# Nanobody substitutions against a HicA family toxin

The site on this type II toxin-antitoxin HicA family toxin from Hyphomicrobiales posed a mixed chemical problem. Its helices placed nonpolar side chains among charged ones, beside a strand and a loop, so a binder had to cover greasy surface without stranding polar groups.

Target sequence: MAGKVPLLEQMRRNPRADWTIDDIARLCTEHQIELETPSRGSHYKAISPHIAGHLTIPAARPIKTPYIRSLVMMIDVHLELRRQASLGD

Starting nanobody: EVQLLESGGGEVQPGGSLRLSCAASGFTFSDYAMSWYRQAPGKQREWVSTIFDAGQTLYAESVKGRFTISRDNAKNTLYLQMSSLRAEDTAVYYCATNKYKSSSGLARGIDYWGQGTLVTVKP

Predicted starting complex, target first:
Amino acid sequence: MAGKVPLLEQMRRNPRADWTIDDIARLCTEHQIELETPSRGSHYKAISPHIAGHLTIPAARPIKTPYIRSLVMMIDVHLELRRQASLGD
Amino acid sequence: EVQLLESGGGEVQPGGSLRLSCAASGFTFSDYAMSWYRQAPGKQREWVSTIFDAGQTLYAESVKGRFTISRDNAKNTLYLQMSSLRAEDTAVYYCATNKYKSSSGLARGIDYWGQGTLVTVKP
């Protein structure tokens, strides 16, 4: 439950927790990040409309800590770019 | 204590190339994402590119295909190879790292910044 602490902040504070691809999917949906399902294997792609390229997330359990950190940082950049665009640059 | 020192800036003609370097110390470089930001006179600081500790890279749309971020973890050095430079790329370029400390008063996730290196693309 993320009533007091948003999921993004939970992952930021504890990237070593046993996060699942379902947790990642909820986080991506919450922040309008597209998450492409792999046709084979467990390598998901997170895509922001404001960022060129994608972040690959190997989601074989357990999901390794560096990928949780990378996702949190990508979302931080994505949110900042959205904020700047809404302020009329 | 974290120290970031950019170098490699200078004047260049449109279409030219430059390579920026950032020497990092005071933390375990390979554990952290590293970023380049830039700030043109009178404008807000703008994200350019990030390279993650796992090696993946992301770019702003305005630089994709022209800039390449890289790192050498053995040398604790971050790089930005810039090519096809344009007048709008003129800015002070900053190296940054997200070594966890505090999110208050700063851009989320960016706690440490270098002093910057000036890139000027002549008209």

All structures and binding outcomes here were computed, and none was measured. Each mutant was built on and compared with the working design, the best up to that point. Numbering is sequential along each chain and follows no antibody scheme.

## D53E

The D53E mutant was predicted to bind more tightly than the starting design. In the binder's CDR2, Asp53 had formed a salt bridge with target Arg69. The pose shifted, and the longer Glu53 instead lay against target Pro66 and hydrogen-bonded to target Ser70. Its extra reach probably helped, and the substitution was kept.

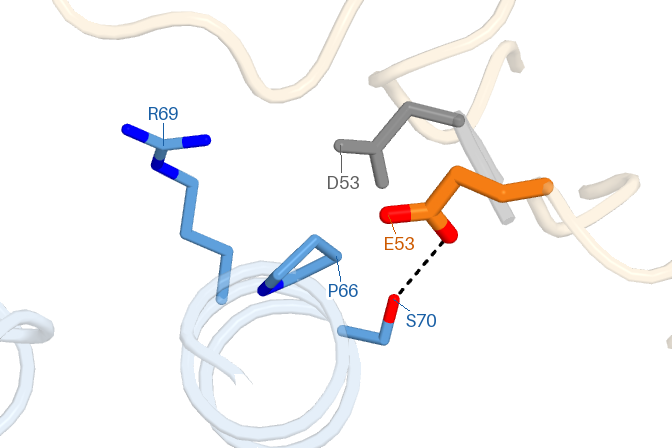
D53E is shown with the old side chain in gray, the new one in orange, and target Pro66, Arg69 and Ser70 in blue. Dashes in these pictures mark polar contacts in a single prediction; the text counts only contacts that most of the models share.

## Y100R

In the Y100R mutant, modelled binding was stronger. Tyr100 in CDR3 had rested against target Arg12, whereas Arg100 found no lasting partner. Binder Ala33, Thr50 and Phe52 gained contact with target Met73 while some other contacts lapsed, so the benefit may have been indirect. Y100R was kept.

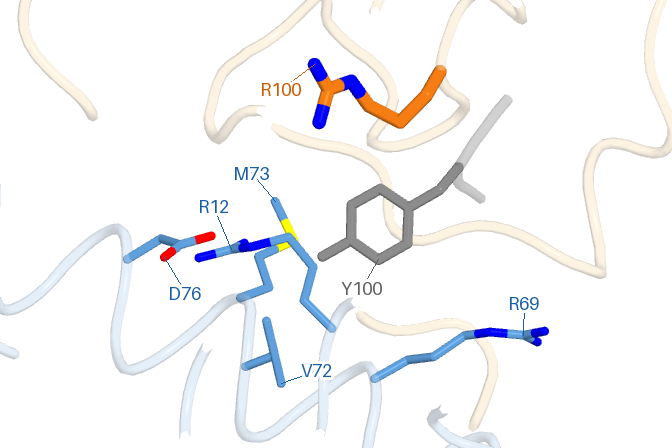
Y100R is shown with target Arg12, Met73 and Asp76.

## A54L

Introducing A54L brought a predicted improvement in binding. Ala54 in CDR2 had only grazed target Tyr67, but Leu54 lay against both Pro66 and Tyr67 of that helix. The larger side chain presumably covered their rings better, and it was carried forward.

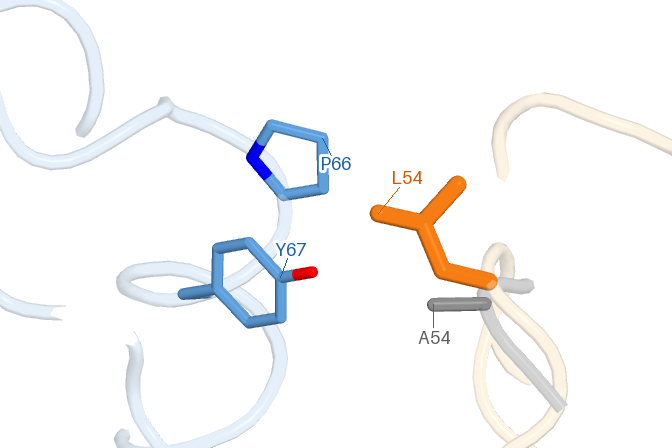
A54L is shown with target Pro66 and Tyr67.

## L58Y

For L58Y, computed affinity declined sharply. Leu58 in CDR2 had nestled among target Ile51, Gly53, His54 and Met74. The mutant could not be placed reliably, so crowding by the bulky ring was only a conjecture. Leucine stayed.

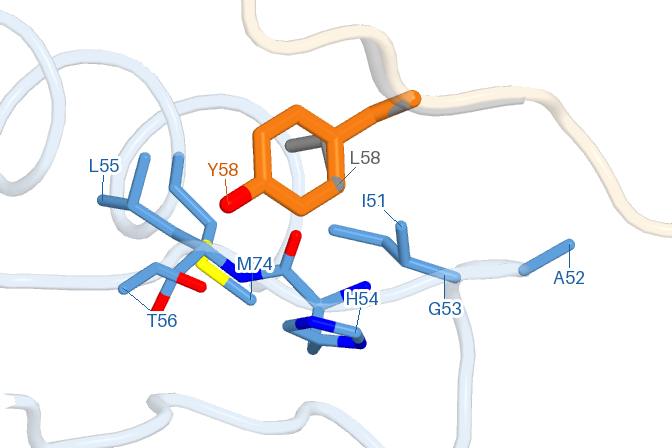
L58Y is overlaid on the earlier design's pose, with target Ile51, Gly53, His54 and Met74.

## F52H

Following F52H, the target was expected to be bound far more weakly. Phe52 in CDR2 had contacted target Leu55, Ser70 and Met73. Histidine gained target Tyr67 and a hydrogen bond to Ser70 but left Met73, and binder Glu53 lost the salt bridge it had by then formed with target Arg69. New polar contacts apparently could not offset these losses, and phenylalanine stayed.

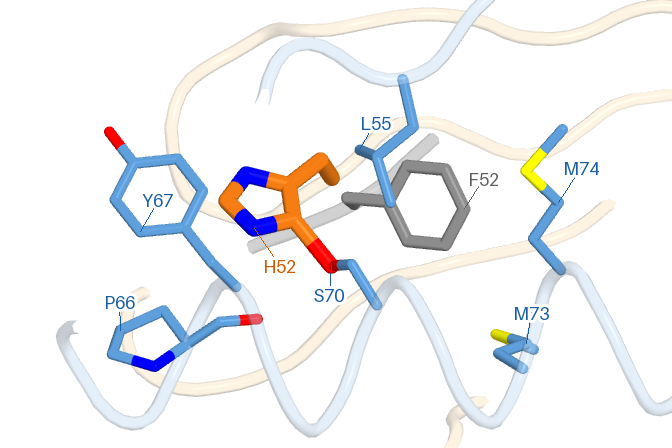
F52H is shown with target Leu55, Tyr67, Ser70 and Met73.

## E53L

The E53L mutant was predicted to bind much less tightly than the working design. Leucine preserved the contact with target Pro66 but could not replace glutamate's salt bridge to target Arg69. Packing alone seemed insufficient here, and the substitution was dropped.

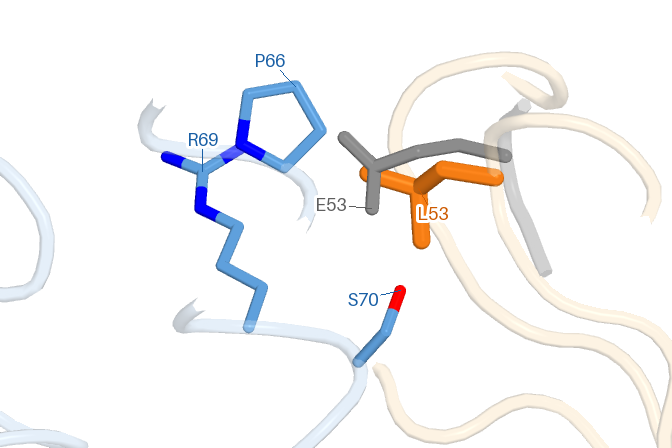
E53L is shown with target Pro66, Arg69 and Ser70.

## Y59D

In the Y59D mutant, modelled binding was about as strong as before. Either residue at this CDR2 position made the same backbone-to-backbone hydrogen bond with target Ala52, which probably explained why the side chain mattered little. Tyrosine was retained.

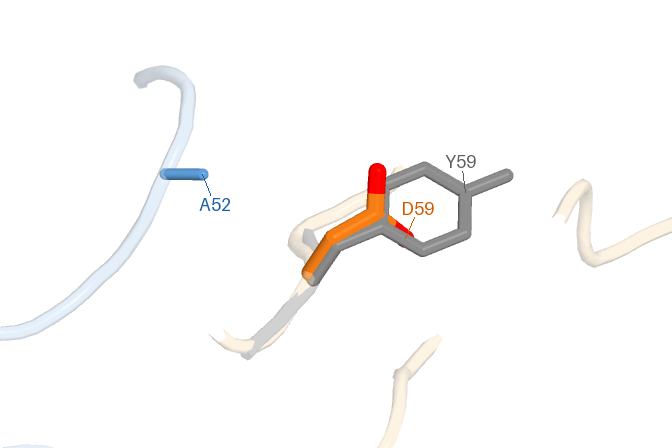
Y59D is shown with target Ala52.

## R108K

Introducing R108K produced essentially no change in predicted binding. Arg108 in CDR3 had leaned on target Asp76, while lysine merely brushed target Glu9 and Arg12. The original contact therefore appeared to contribute little. The substitution was not adopted.

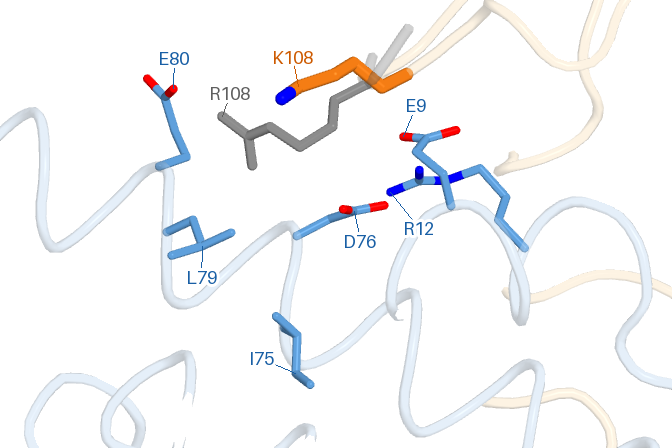
R108K is shown with target Glu9, Arg12 and Asp76.

## Q56L

For Q56L, computed affinity fell steeply. Gln56 in CDR2 had lain along target Leu55 and Thr56, hydrogen-bonding to the Thr56 backbone. Leucine lacks the amide for that bond, a plausible cause, although the mutant gave no dependable structure to check. Glutamine stayed.

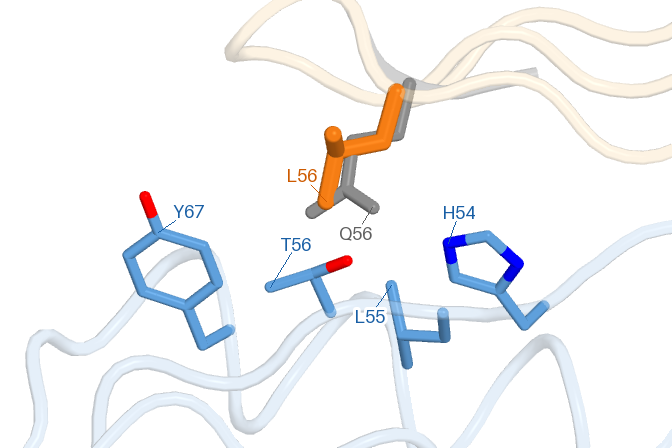
Q56L is shown with target Leu55 and Thr56.

## F52W

Following F52W, binding was expected to be far worse. Tryptophan kept phenylalanine's contacts with target Leu55 and Ser70 and added hydrogen bonding to Ser70, but exchanged target Met73 for Met74. As with histidine, new hydrogen bonding accompanied departure from Met73, suggesting that nonpolar fit mattered more. The mutant was set aside.

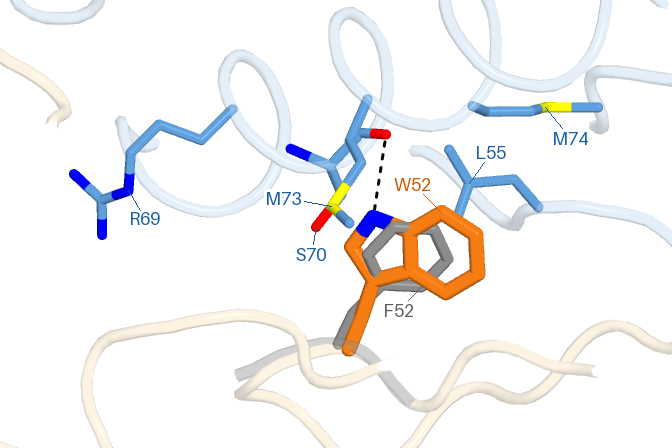
F52W is shown with target Leu55, Ser70, Met73 and Met74.

## L58I+L106V

The L58I+L106V mutant was predicted to bind more tightly than the working design. Binder Ile58 still met target Ile51 and His54 but no longer Gly53 or Met74. In CDR3, Leu106 had skimmed target Glu9 and Arg13, and Val106 made no persistent contact. These contacts did not explain the gain, and neither substitution could be credited alone. Both were kept.

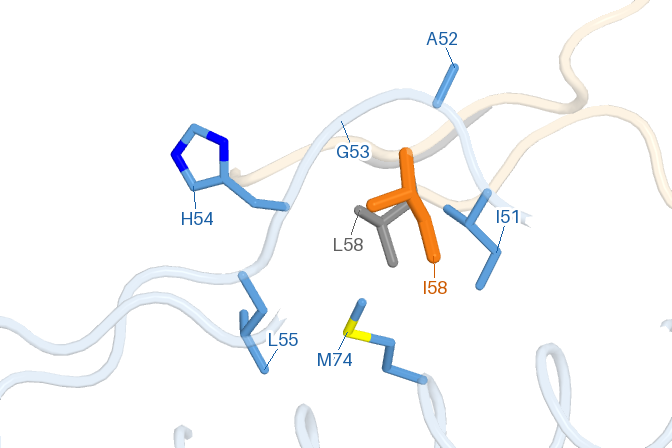
L58I is shown with target Ile51, Gly53, His54 and Met74.

## E53L on the Ile58, Val106 background

With E53L in this background, modelled binding was again much weaker. The pose shifted, and leucine touched target Pro66, Arg69 and Met73 without glutamate's salt bridge. Fresh contacts from CDR1 apparently did not compensate for the missing charge. Glutamate stayed.

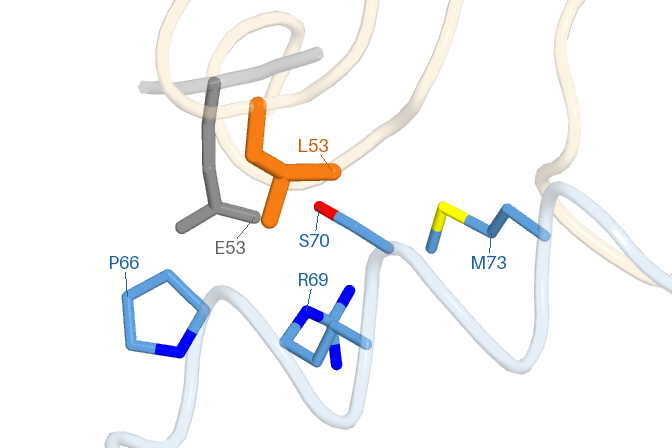
E53L is shown with target Pro66, Arg69 and Met73.

## A107P

Introducing A107P left predicted binding about the same. Proline preserved the hydrogen bond between this CDR3 residue's backbone and target Arg12, which may explain the tolerance. An added contact with target Glu9 brought no evident benefit, and alanine was retained.

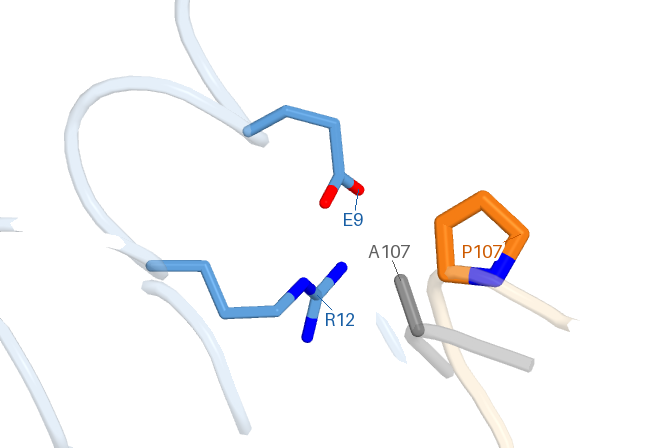
A107P is shown with target Glu9 and Arg12.

## R108S

For R108S, computed affinity held roughly steady. Binder Arg108 had touched target Asp76 while lying near the like-charged target Arg12, and serine scarcely reached either. Lost packing and relieved repulsion may have cancelled, or both may have been minor. Arginine stayed.

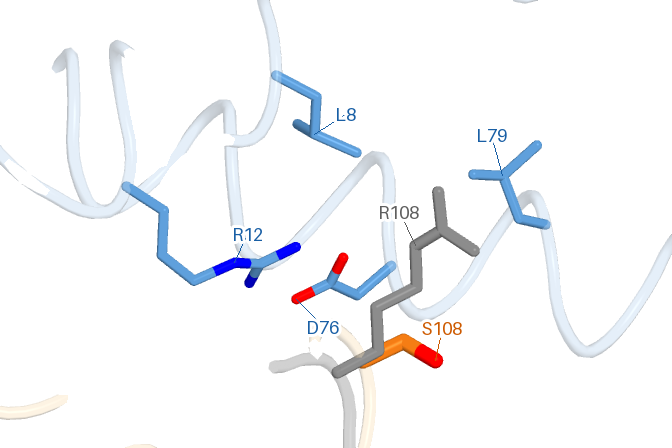
R108S is shown with target Arg12 and Asp76.

## E53D+R108K

Following E53D+R108K, the target was expected to be bound far less well. Binder Asp53 kept the salt bridge to target Arg69 but lost Pro66, and binder Lys108 had no stable partner. Contacts from binder Ile58 to target His54 and binder Ala107 to target Arg12 also lapsed. Since R108K alone had earlier been neutral, the shorter acid was the likelier cause, though it was not isolated here. Neither was kept.

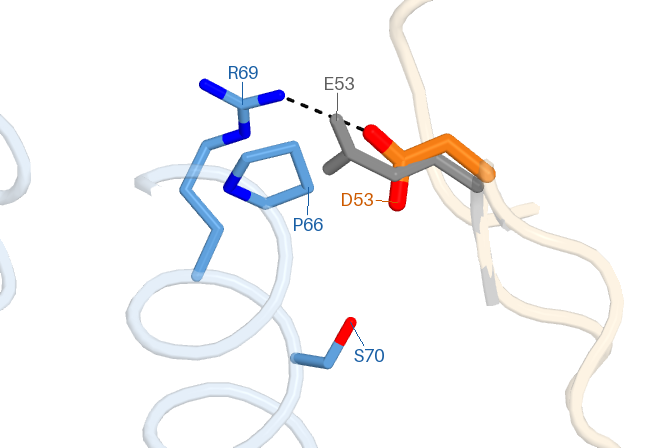
E53D is shown with target Pro66, Arg69 and Ser70.

## F52Y+E53D

The F52Y+E53D mutant was predicted to bind much less tightly. It added a hydroxyl to the ring that had faced target Leu55, Ser70, Met73 and Met74, and shortened the acid that had reached target Pro66 and Arg69. No trustworthy pose emerged, and the loss could not be apportioned. Both substitutions were dropped.

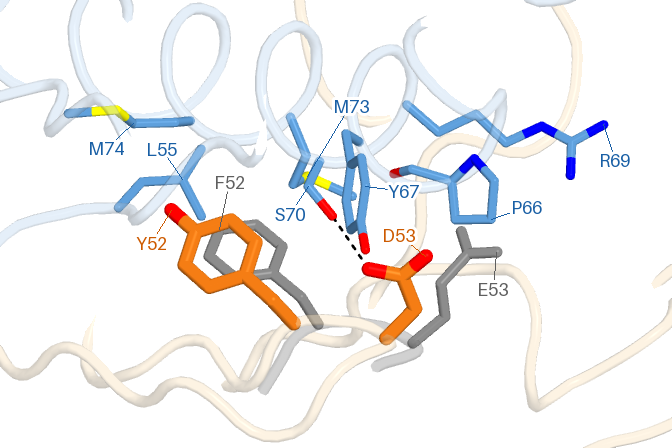
F52Y+E53D is shown with target Leu55, Pro66, Arg69, Ser70, Met73 and Met74.

## E53D+I58L

In the E53D+I58L mutant, modelled binding was far weaker. Binder Asp53 lost the salt bridge and only grazed target Pro66 and Ser70. Binder Leu58 regained target Gly53 and Met74, while binder Phe52 lost Met74. The result fitted a preference for the longer acid, but either substitution could have contributed. Neither was kept.

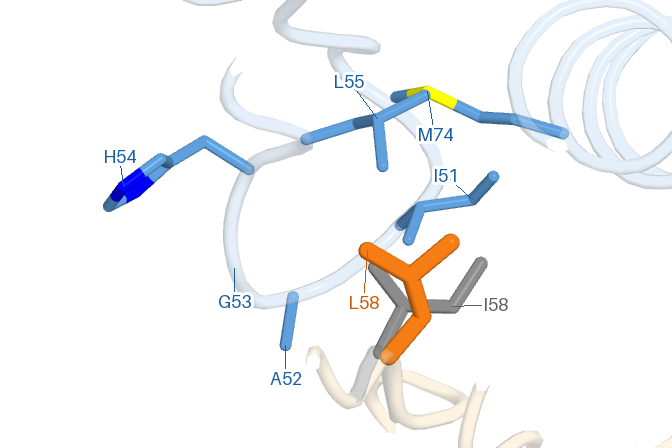
I58L is shown with target Ile51, Gly53, His54 and Met74.

## D53E+A54L+L58I+Y100R+L106V

The best design overall combined these substitutions. It was predicted to bind far better than the starting nanobody, and its interface was modelled with confidence.

Final sequence: EVQLLESGGGEVQPGGSLRLSCAASGFTFSDYAMSWYRQAPGKQREWVSTIFELGQTIYAESVKGRFTISRDNAKNTLYLQMSSLRAEDTAVYYCATNKRKSSSGVARGIDYWGQGTLVTVKP

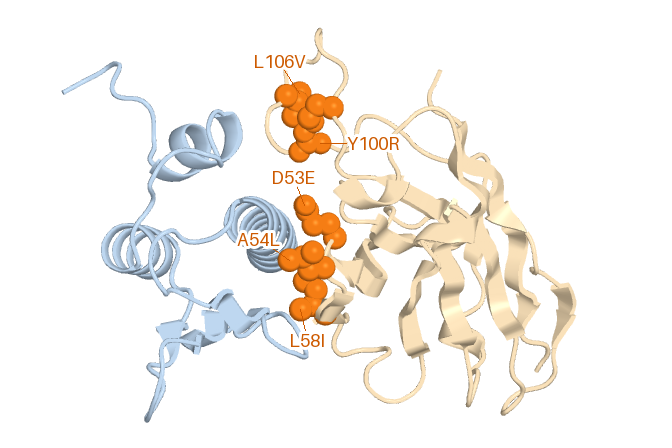
The final complex is shown with the target in pale blue, the binder in pale orange, and side chains differing from the start as orange spheres.

## What the predictions favored

The predictions favored an interface carried by CDR2, supported by framework Trp47 against target Ile51, Val77 and Leu81. Binder position 52 preferred phenylalanine against target Leu55, Met73 and Met74. Position 53 preferred glutamate, an acid long enough to touch target Pro66 while pairing with Arg69, and position 54 preferred leucine to alanine for covering target Pro66 and Tyr67. Glutamine at 56 supplied an amide for the target's strand backbone, and a branched aliphatic residue suited 58.

Binder positions 59 and 107, which bonded through their backbones, tolerated the substitutions tried, as did 108. Arginine was favored at 100, where it paired with target Asp76 in the final model, although that bridge was absent when it was introduced. The predictions argued against histidine or tryptophan at 52, an uncharged or shorter side chain at 53, leucine at 56 and tyrosine at 58.